# Substitutions at the interface of a minibinder and a fimbrial protein

The target is a fimbrial protein from Pseudomonadota, possibly a single domain of it. Its binding site combines strands and loops, with a group of aromatic side chains, exposed backbone and several acidic residues.

Target sequence: MKKIHQLILLFGCLVSHNFVYANSLGNLAQYPPSKLDLTVITSEEGYPVLQPMEINLFSGKYYRLGINCPDVKDDLTGWRIEMSDLLRNSHLRLVTVGDIEIHLQGLSFNAIECDEIGSAHVSFVPIKPGAFDLYVGNVPSAVGRPIGESGVQAKGKFVIGKVIVN

Starting minibinder, 73 residues: GPKVVRAELTPSSSVDDIVNEYKDVFTEEELKQLKEILEELKEEINDKVPALKVLIVLQDGEPTVFYKKILNQ

Predicted structure:
């Protein structure tokens, strides 16, 4: 008797909880944006690493995501951070580099390329829930023709981080 | 973490010697893959590109090749 009544109460709370916590609870795209930063670090072995490697976002919430580029290394430099999986499933509002704001109207972009120390910020609303990789590499094959004539070039896809949209 | 190969390739470089340096780090299948990658990269060397600096990163058996062309001035 008591165990059955306790189980019914737990199910009742769970059902009520699910109805209440649908994505209608927050103010979608509410100003000011939630601020996050991802720092690109060149490892001692010479490959790029993100800190943090994983972030969790909510669909319909407004974010300003900073990408912080490292100092130039003597060996291999220049990291193109491919972001298209996240960004094509999002509503992009503006990009900020220093004091310059680029307001977007129905436009997107694929990547931010770190060639020097500095930062770029992307203000956006993620739309589609999912897990979206952040990676370095322009071509998803192991070996291929070089794309550029100078600088660091990449062949393949090196995953350095993940954005989870709930 | 991911496995890495660092090399500088010139026309005189021996791909077999480079791959042999990593024989205790990689599986036999991975070593064959590295050899194929390095041999294809060596084909990019010419009068205008006398050398390549190469970093190959294997993440879960998938290679990513980072390279920088050393250009003749």
């Amino acid at each position: 008797m008591k165990k059955i009544h306790q189980l019914i109460l737990l199910f009742g709370c769970l059902v009520s909880h699910n109805f209440v916590y649908a994505n209608s609870l927050g103010n979608l795209a509410q100003y000011p944006p939630s601020k996050l930063d991802l720092t690109v670090i060149t490892s001692e072995e010479g490959y790029p690493v993100l800190q943090p490697m994983e972030i969790n976002l909510f669909s319909g919430k407004y974010y300003r995501l900073g990408i912080n580029c490292p100092d130039v290394k003597d060996d291999l430099t220049g990291w193109r951070i491919e972001m298209s999986d996240l960004l094509r499933n999002s509503h992009l509002r503006l990009v900020t580099v220093g004091d310059i704001e680029i307001h977007l109207q129905g436009l997107s972009f694929n990547a931010i390329e770190c060639d020097e120390i500095g930062s770029a910020h992307v203000s956006f609303v993620p739309i589609k829930p999912g897990a979206f990789d952040l990676y370095v590499g322009n071509v998803p094959s192991a070996v291929g023709r070089p794309i550029g004539e100078s600088g660091v070039q990449a062949k393949g896809k090196f995953v350095i981080g993940k954005v989870i949209v709930n | 973490g991911p496995k890495v190969v660092r090399a500088e390739l010139t026309p005189s470089s021996s791909v077999d010697d480079i791959v042999n340096e990593y024989k205790d780090v990689f599986t036999e299948e991975e070593l064959k893959q590295l050899k194929e990658i390095l041999e294809e990269l060596k084909e990019e060397i010419n009068d205008k590109v006398p050398a390549l600096k190469v970093l190959i990163v294997l993440q879960d058996g998938e290679p990513t090749v980072f390279y920088k062309k050393i250009l003749n001035q």

Every structure described here is a computed prediction, as is every gain, loss or lack of change.

The starting binder presents three strands. V4, L55 and V57 rest against target Y47, while F66 sits among target W79, V136, A154 and F158. V65 and Y67 pair with the backbone of target K155 and Q153, and R6 and K53 form salt bridges with target D75. Throughout, residues belong to the binder unless marked as the target's.

## The third strand and the adjoining loop

Step 1 introduces F66Y, which the calculation strongly disfavors. F66 occupies a largely nonpolar pocket beside target W79 and F158, and with tyrosine the binder can no longer be placed reliably. The added hydroxyl may lack room or a hydrogen-bond partner in this arrangement. The starting design is kept.

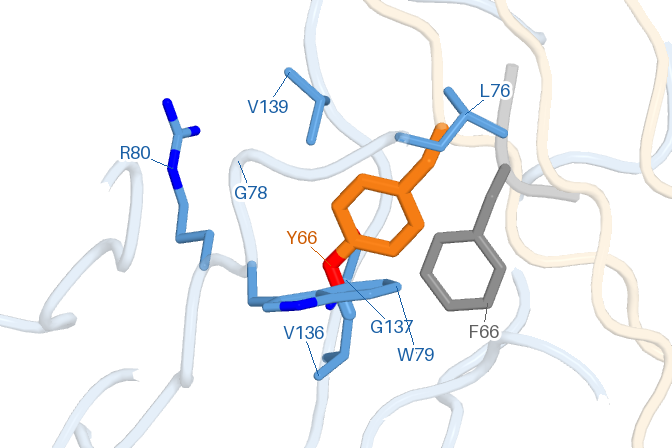
F66Y near target W79, V136 and G137, with the old side chain in gray, the new one in orange and target residues in blue. Each close-up shows one of several predicted models, with close polar atoms joined by dashes; the text goes by what most predictions agree on, which may be fewer bonds.

In step 2, L71F is neither favored nor disfavored. L71, in the loop after the third strand, only grazes target E149 and S150, and phenylalanine finds no lasting contact. The salt bridge from K53 to target D75 also disappears. Position 71 seems to contribute little in this pose, and the substitution is not retained.

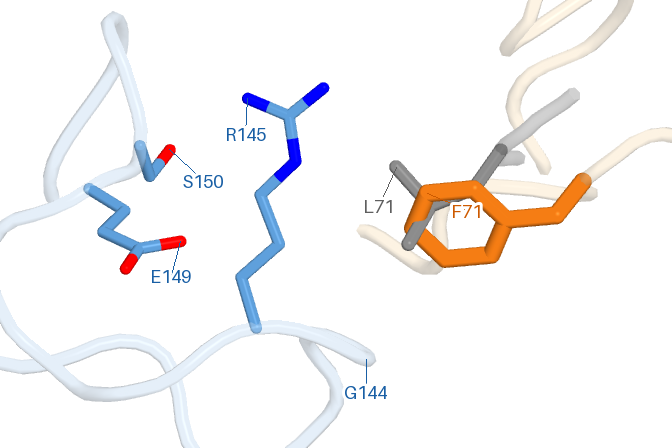
L71F near target R145, E149 and S150.

The calculation favors T64Y in step 3. On the third strand, threonine touches target G156 and F158 and hydrogen-bonds to the backbone of target K157 and F158. Tyrosine keeps the first of those bonds and lies against target A154, K157 and F158.

Nearby, V65 switches its backbone pairing from target K155 to Q153, and F66 reaches target V152. K53 exchanges its salt bridge for contact with target L76, which L55 releases. The gain may come from this rearrangement as much as from the ring itself. The T64Y variant becomes the best design so far.

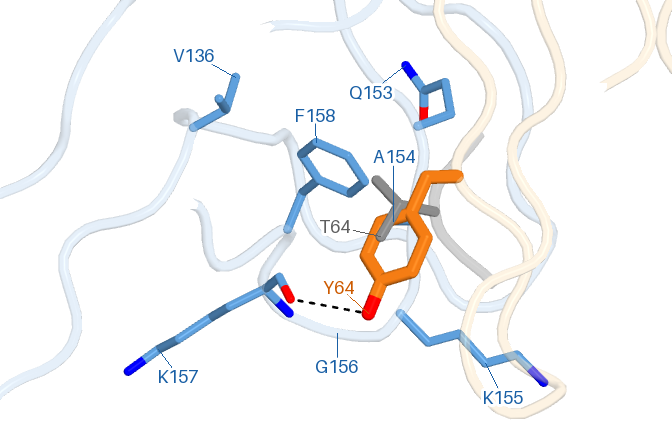
T64Y beside target A154, K157 and F158.

## The aromatic patch and its borders

Step 4 applies F66Y to the design carrying Y64, and it is strongly disfavored. Here F66 contacts target Y47, P48, W79, V152 and F158, whereas the tyrosine variant yields no dependable model of the complex. These surroundings apparently also accommodate a hydroxyl poorly, and F66 stays.

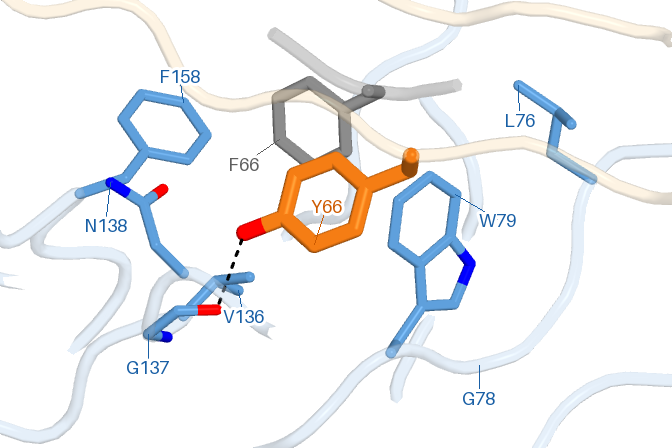
F66Y among target W79, V136, G137 and F158.

V57M, in step 5, is strongly disfavored by the calculation. Valine on the second strand touches target Y47 and F158, and with methionine the binder's position becomes uncertain. A longer side chain may be hard to fit while the bulky Y64 also leans on target F158, although no new contacts are available to show this. The substitution is dropped.

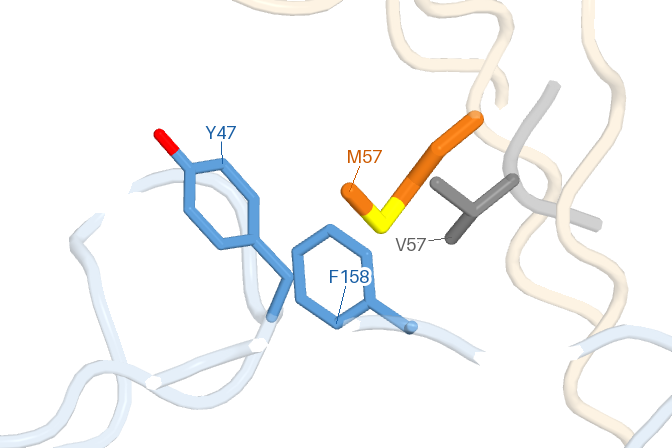
V57M next to target Y47 and F158.

Step 6 combines E44T + F66L, a pair the calculation strongly disfavors. Beforehand, E44 on the second helix touches target P146 and F66 fills the aromatic pocket. Afterward, no trustworthy pose emerges. Leucine offers less surface than a phenyl ring and may leave the pocket underfilled, but the two effects cannot be separated. Neither substitution is kept.

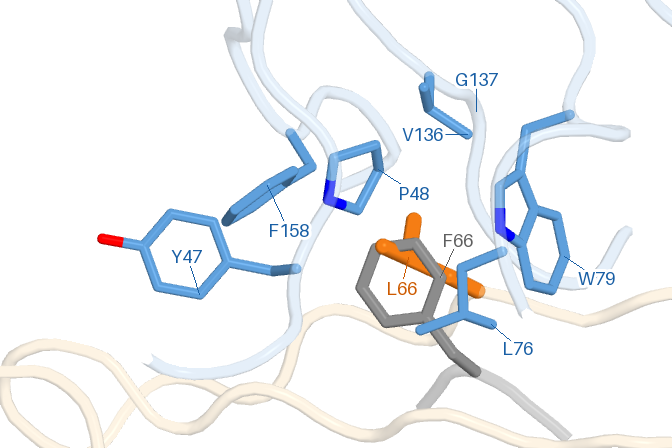
F66L among target Y47, P48, W79 and F158.

With Y67H in step 7, the design is strongly disfavored. Y67 lies along target P146, S150, G151 and V152, hydrogen-bonds to the backbone of target I147 and pairs its own backbone with target G151. Histidine instead touches target A142 and bonds to its backbone.

The binder shifts, losing the pairing of V65 with target Q153 and the contacts of E44 with target P146 and F66 with target V152. New packing by E40, L55 and F66 evidently does not compensate. The larger ring probably helps hold the third strand in place, and Y67 remains.

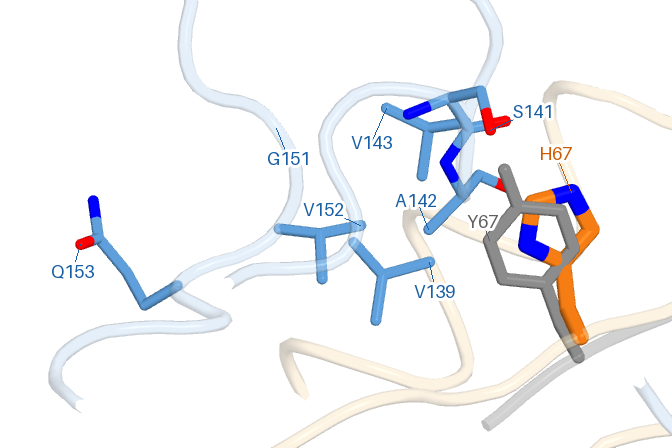
Y67H near target A142, G151 and V152.

Step 8, Q59M, is disfavored. At this second-strand position, both glutamine and methionine rest on target F158, and L55 gains contact with target L76 in the variant. The contacts do not explain the decline. The best design so far still carries only T64Y.

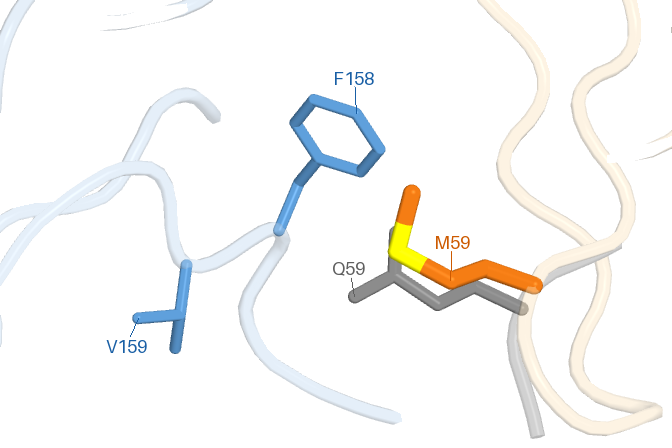
Q59M beside target F158 and V159.

In step 9, V57M + Y64T is favored by the calculation. Methionine keeps valine's contacts with target Y47 and F158 and extends to target P48 and W79. The restored threonine lies against target G156, K157 and F158, bonding to the backbone of the latter two. As the pose shifts, P2 reaches target F158, L55 moves from target G46 to W79, R6 transfers its hydrogen bond from the backbone of target E45 to that of G46, and E44 leaves target P146.

This variant differs from that of step 5 only at position 64, which suggests that methionine's reach is useful when that neighbor is small. It becomes the best design so far, with V57M as its sole difference from the start.

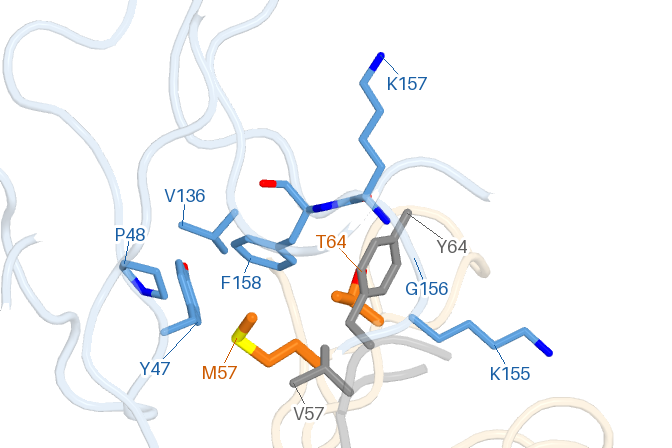
V57M + Y64T with target Y47, P48, K157 and F158.

## The acidic loop and the central pocket

The calculation strongly disfavors R6A in step 10. From the first strand, arginine bonds to the backbone of target G46 and forms a salt bridge with target D74. Alanine's methyl group can do neither, and the variant has no well-defined placement. R6 likely anchors this edge of the interface, and it is retained.

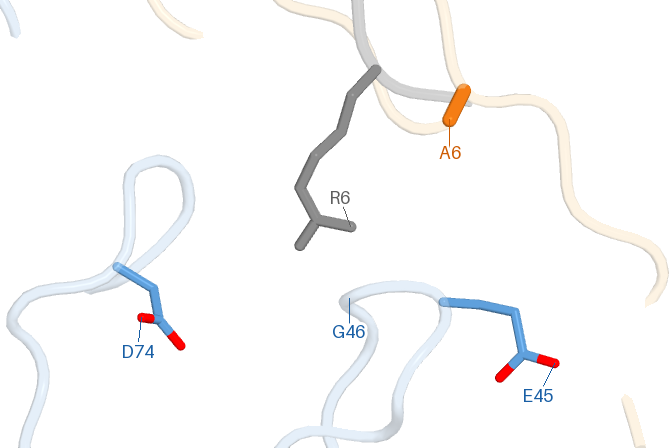
R6A near target E45, G46 and D74.

Step 11 brings G1S + F66Y, and the calculation favors it. The terminal glycine has no persistent contact, and serine only brushes target Y47. Y66 keeps phenylalanine's contacts with target W79, G137, V152 and A154, gives up target V136 and adds a hydrogen bond to the backbone of target G137. L71 also gains contact with target G148.

A buried hydroxyl generally needs a partner to repay the loss of water. The pose adopted with M57 may supply one that is out of reach in steps 1 and 4, although a contribution from S1 cannot be excluded. Both substitutions are carried forward.

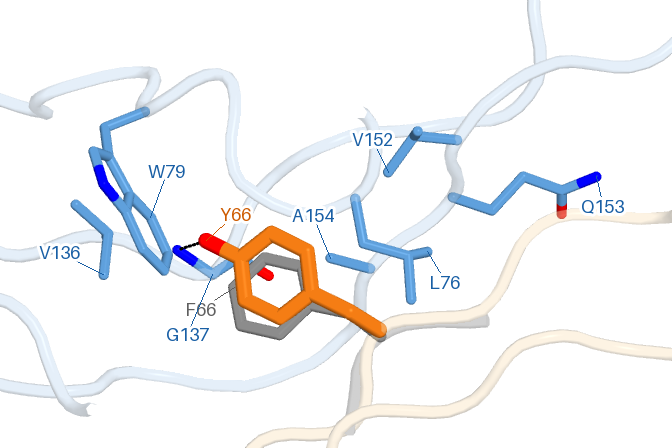
F66Y among target W79, G137, V152 and A154.

## The second strand and its neighbors

Q59N, in step 12, is strongly disfavored. Glutamine now touches target F158 and V159 and bonds to the backbone of the latter. Asparagine retains only the contact with target F158, and L71 loses target G148. With the same amide on a chain one carbon shorter, asparagine probably cannot reach the backbone partner. Q59 stays.

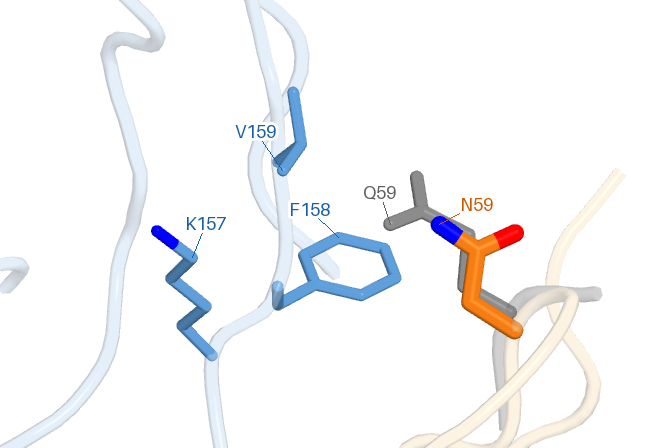
Q59N beside target K157, F158 and V159.

Step 13 makes the reversion M57V, which is strongly disfavored by the calculation. Methionine spans target Y47, P48 and F158, while valine leaves the complex without a credible pose. Together with steps 1 and 4, this suggests that Y66 is poorly tolerated alongside V57. Methionine is kept.

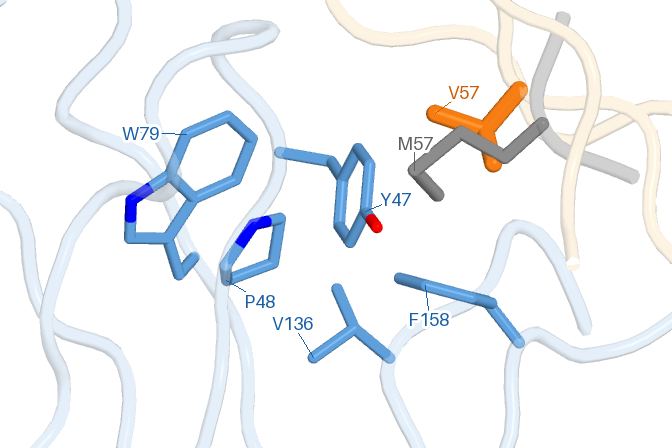
M57V near target Y47, P48, W79 and F158.

The calculation disfavors M57I + Y66F in step 14. Isoleucine touches target Y47 and F158 but misses target P48. Phenylalanine loses the bond to target G137 and the contact with target W79, while picking up target T77, V136 and I147. T64 gains target K157, but K53 loses its salt bridge and Q59 separates from target V159.

The extra packing seems not to replace the lost polar interactions, though neither substitution can be blamed alone. The best design so far is unchanged.

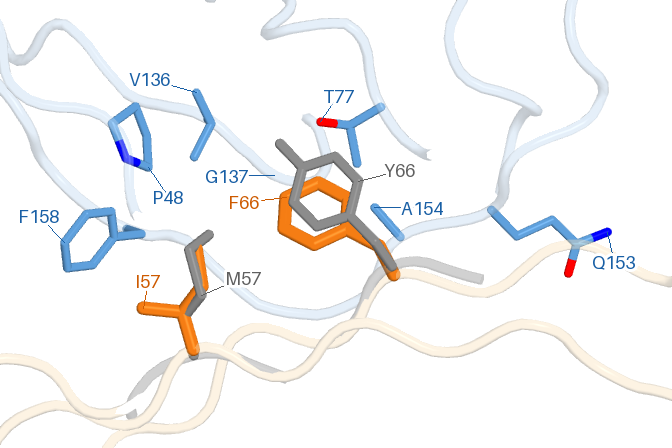
M57I + Y66F with target P48, T77, G137 and F158.

In step 15, K53P + Q59V is strongly disfavored. Proline touches target L76 in place of lysine's salt bridge with target D75. Valine stays on target F158 but loses both the packing and the hydrogen bond with target V159. R6 loses its bond to target G46, and M57 and Y66 no longer pack against target P48 and G137, respectively, although gains elsewhere include a salt bridge from E40 to target K155.

Proline may distort the strand, and valine's side chain cannot hydrogen-bond, so either could contribute. The pair is discarded.

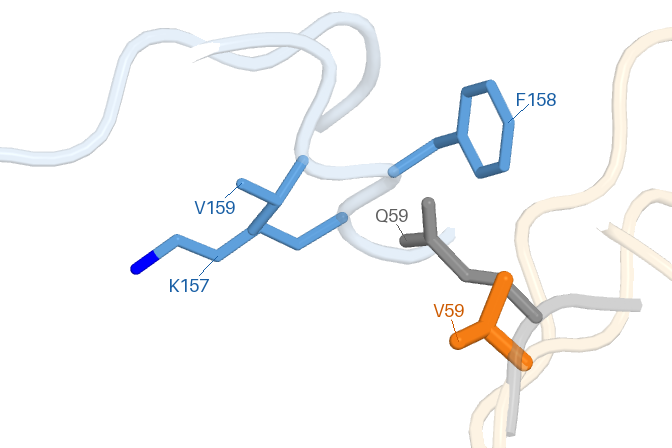
Q59V beside target K157, F158 and V159.

Step 16 introduces L55F + L71V, and the calculation strongly disfavors the result. L55 only skims target L76, T77 and W79, whereas phenylalanine presses against target L76 and W79. Valine gives up the contacts of L71 with target G148, E149 and S150.

K53 and Y66 gain some packing, but R6 loses its salt bridge with target D74, Q59 its packing on target V159, and Y66 its bond to target G137. Crowding at position 55, shorter reach at position 71 or both may be responsible. Neither substitution is adopted.

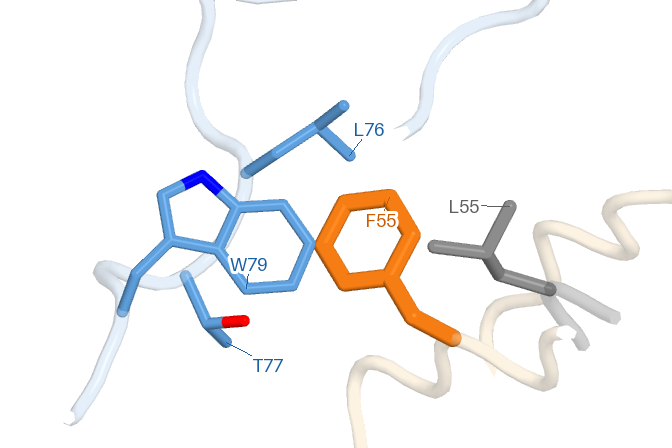
L55F near target L76, T77 and W79.

## The whole interface

The best design overall is that of step 11, which carries G1S + V57M + F66Y and is strongly favored over the start by the calculation. Its interface is predicted with confidence.

Final sequence: SPKVVRAELTPSSSVDDIVNEYKDVFTEEELKQLKEILEELKEEINDKVPALKVLIMLQDGEPTVYYKKILNQ

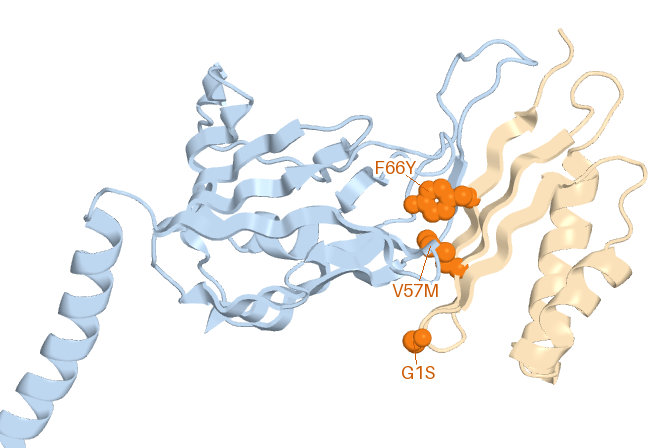
The final complex, with the target in pale blue, the binder in pale orange and the side chains that differ from the start as orange spheres.

The predictions favor a binder that covers target Y47, W79 and F158 with closely fitted side chains. Position 57 is best served by a long, flexible methionine, together with a small threonine at 64. Position 66 calls for an aromatic ring, with tyrosine favored in the setting of M57 and S1, where it bonds to the backbone of target G137. P2 and V4 complete the cover over target Y47, while V65 and Y67 pair with the backbone of target K155 and Q153.

Around this center, the predictions favor long polar side chains: arginine at 6 for target G46 and D74, and glutamine at 59 for the backbone of target V159. K53 and K68 add modelled salt bridges to target D75. The changes to avoid are shortening R6 or Q59, placing methionine at 59 or histidine at 67, and combining M57 with Y64 or V57 with Y66. Proline at 53, phenylalanine at 55 and leucine at 66 are also suspect, although each is disfavored only as part of a pair.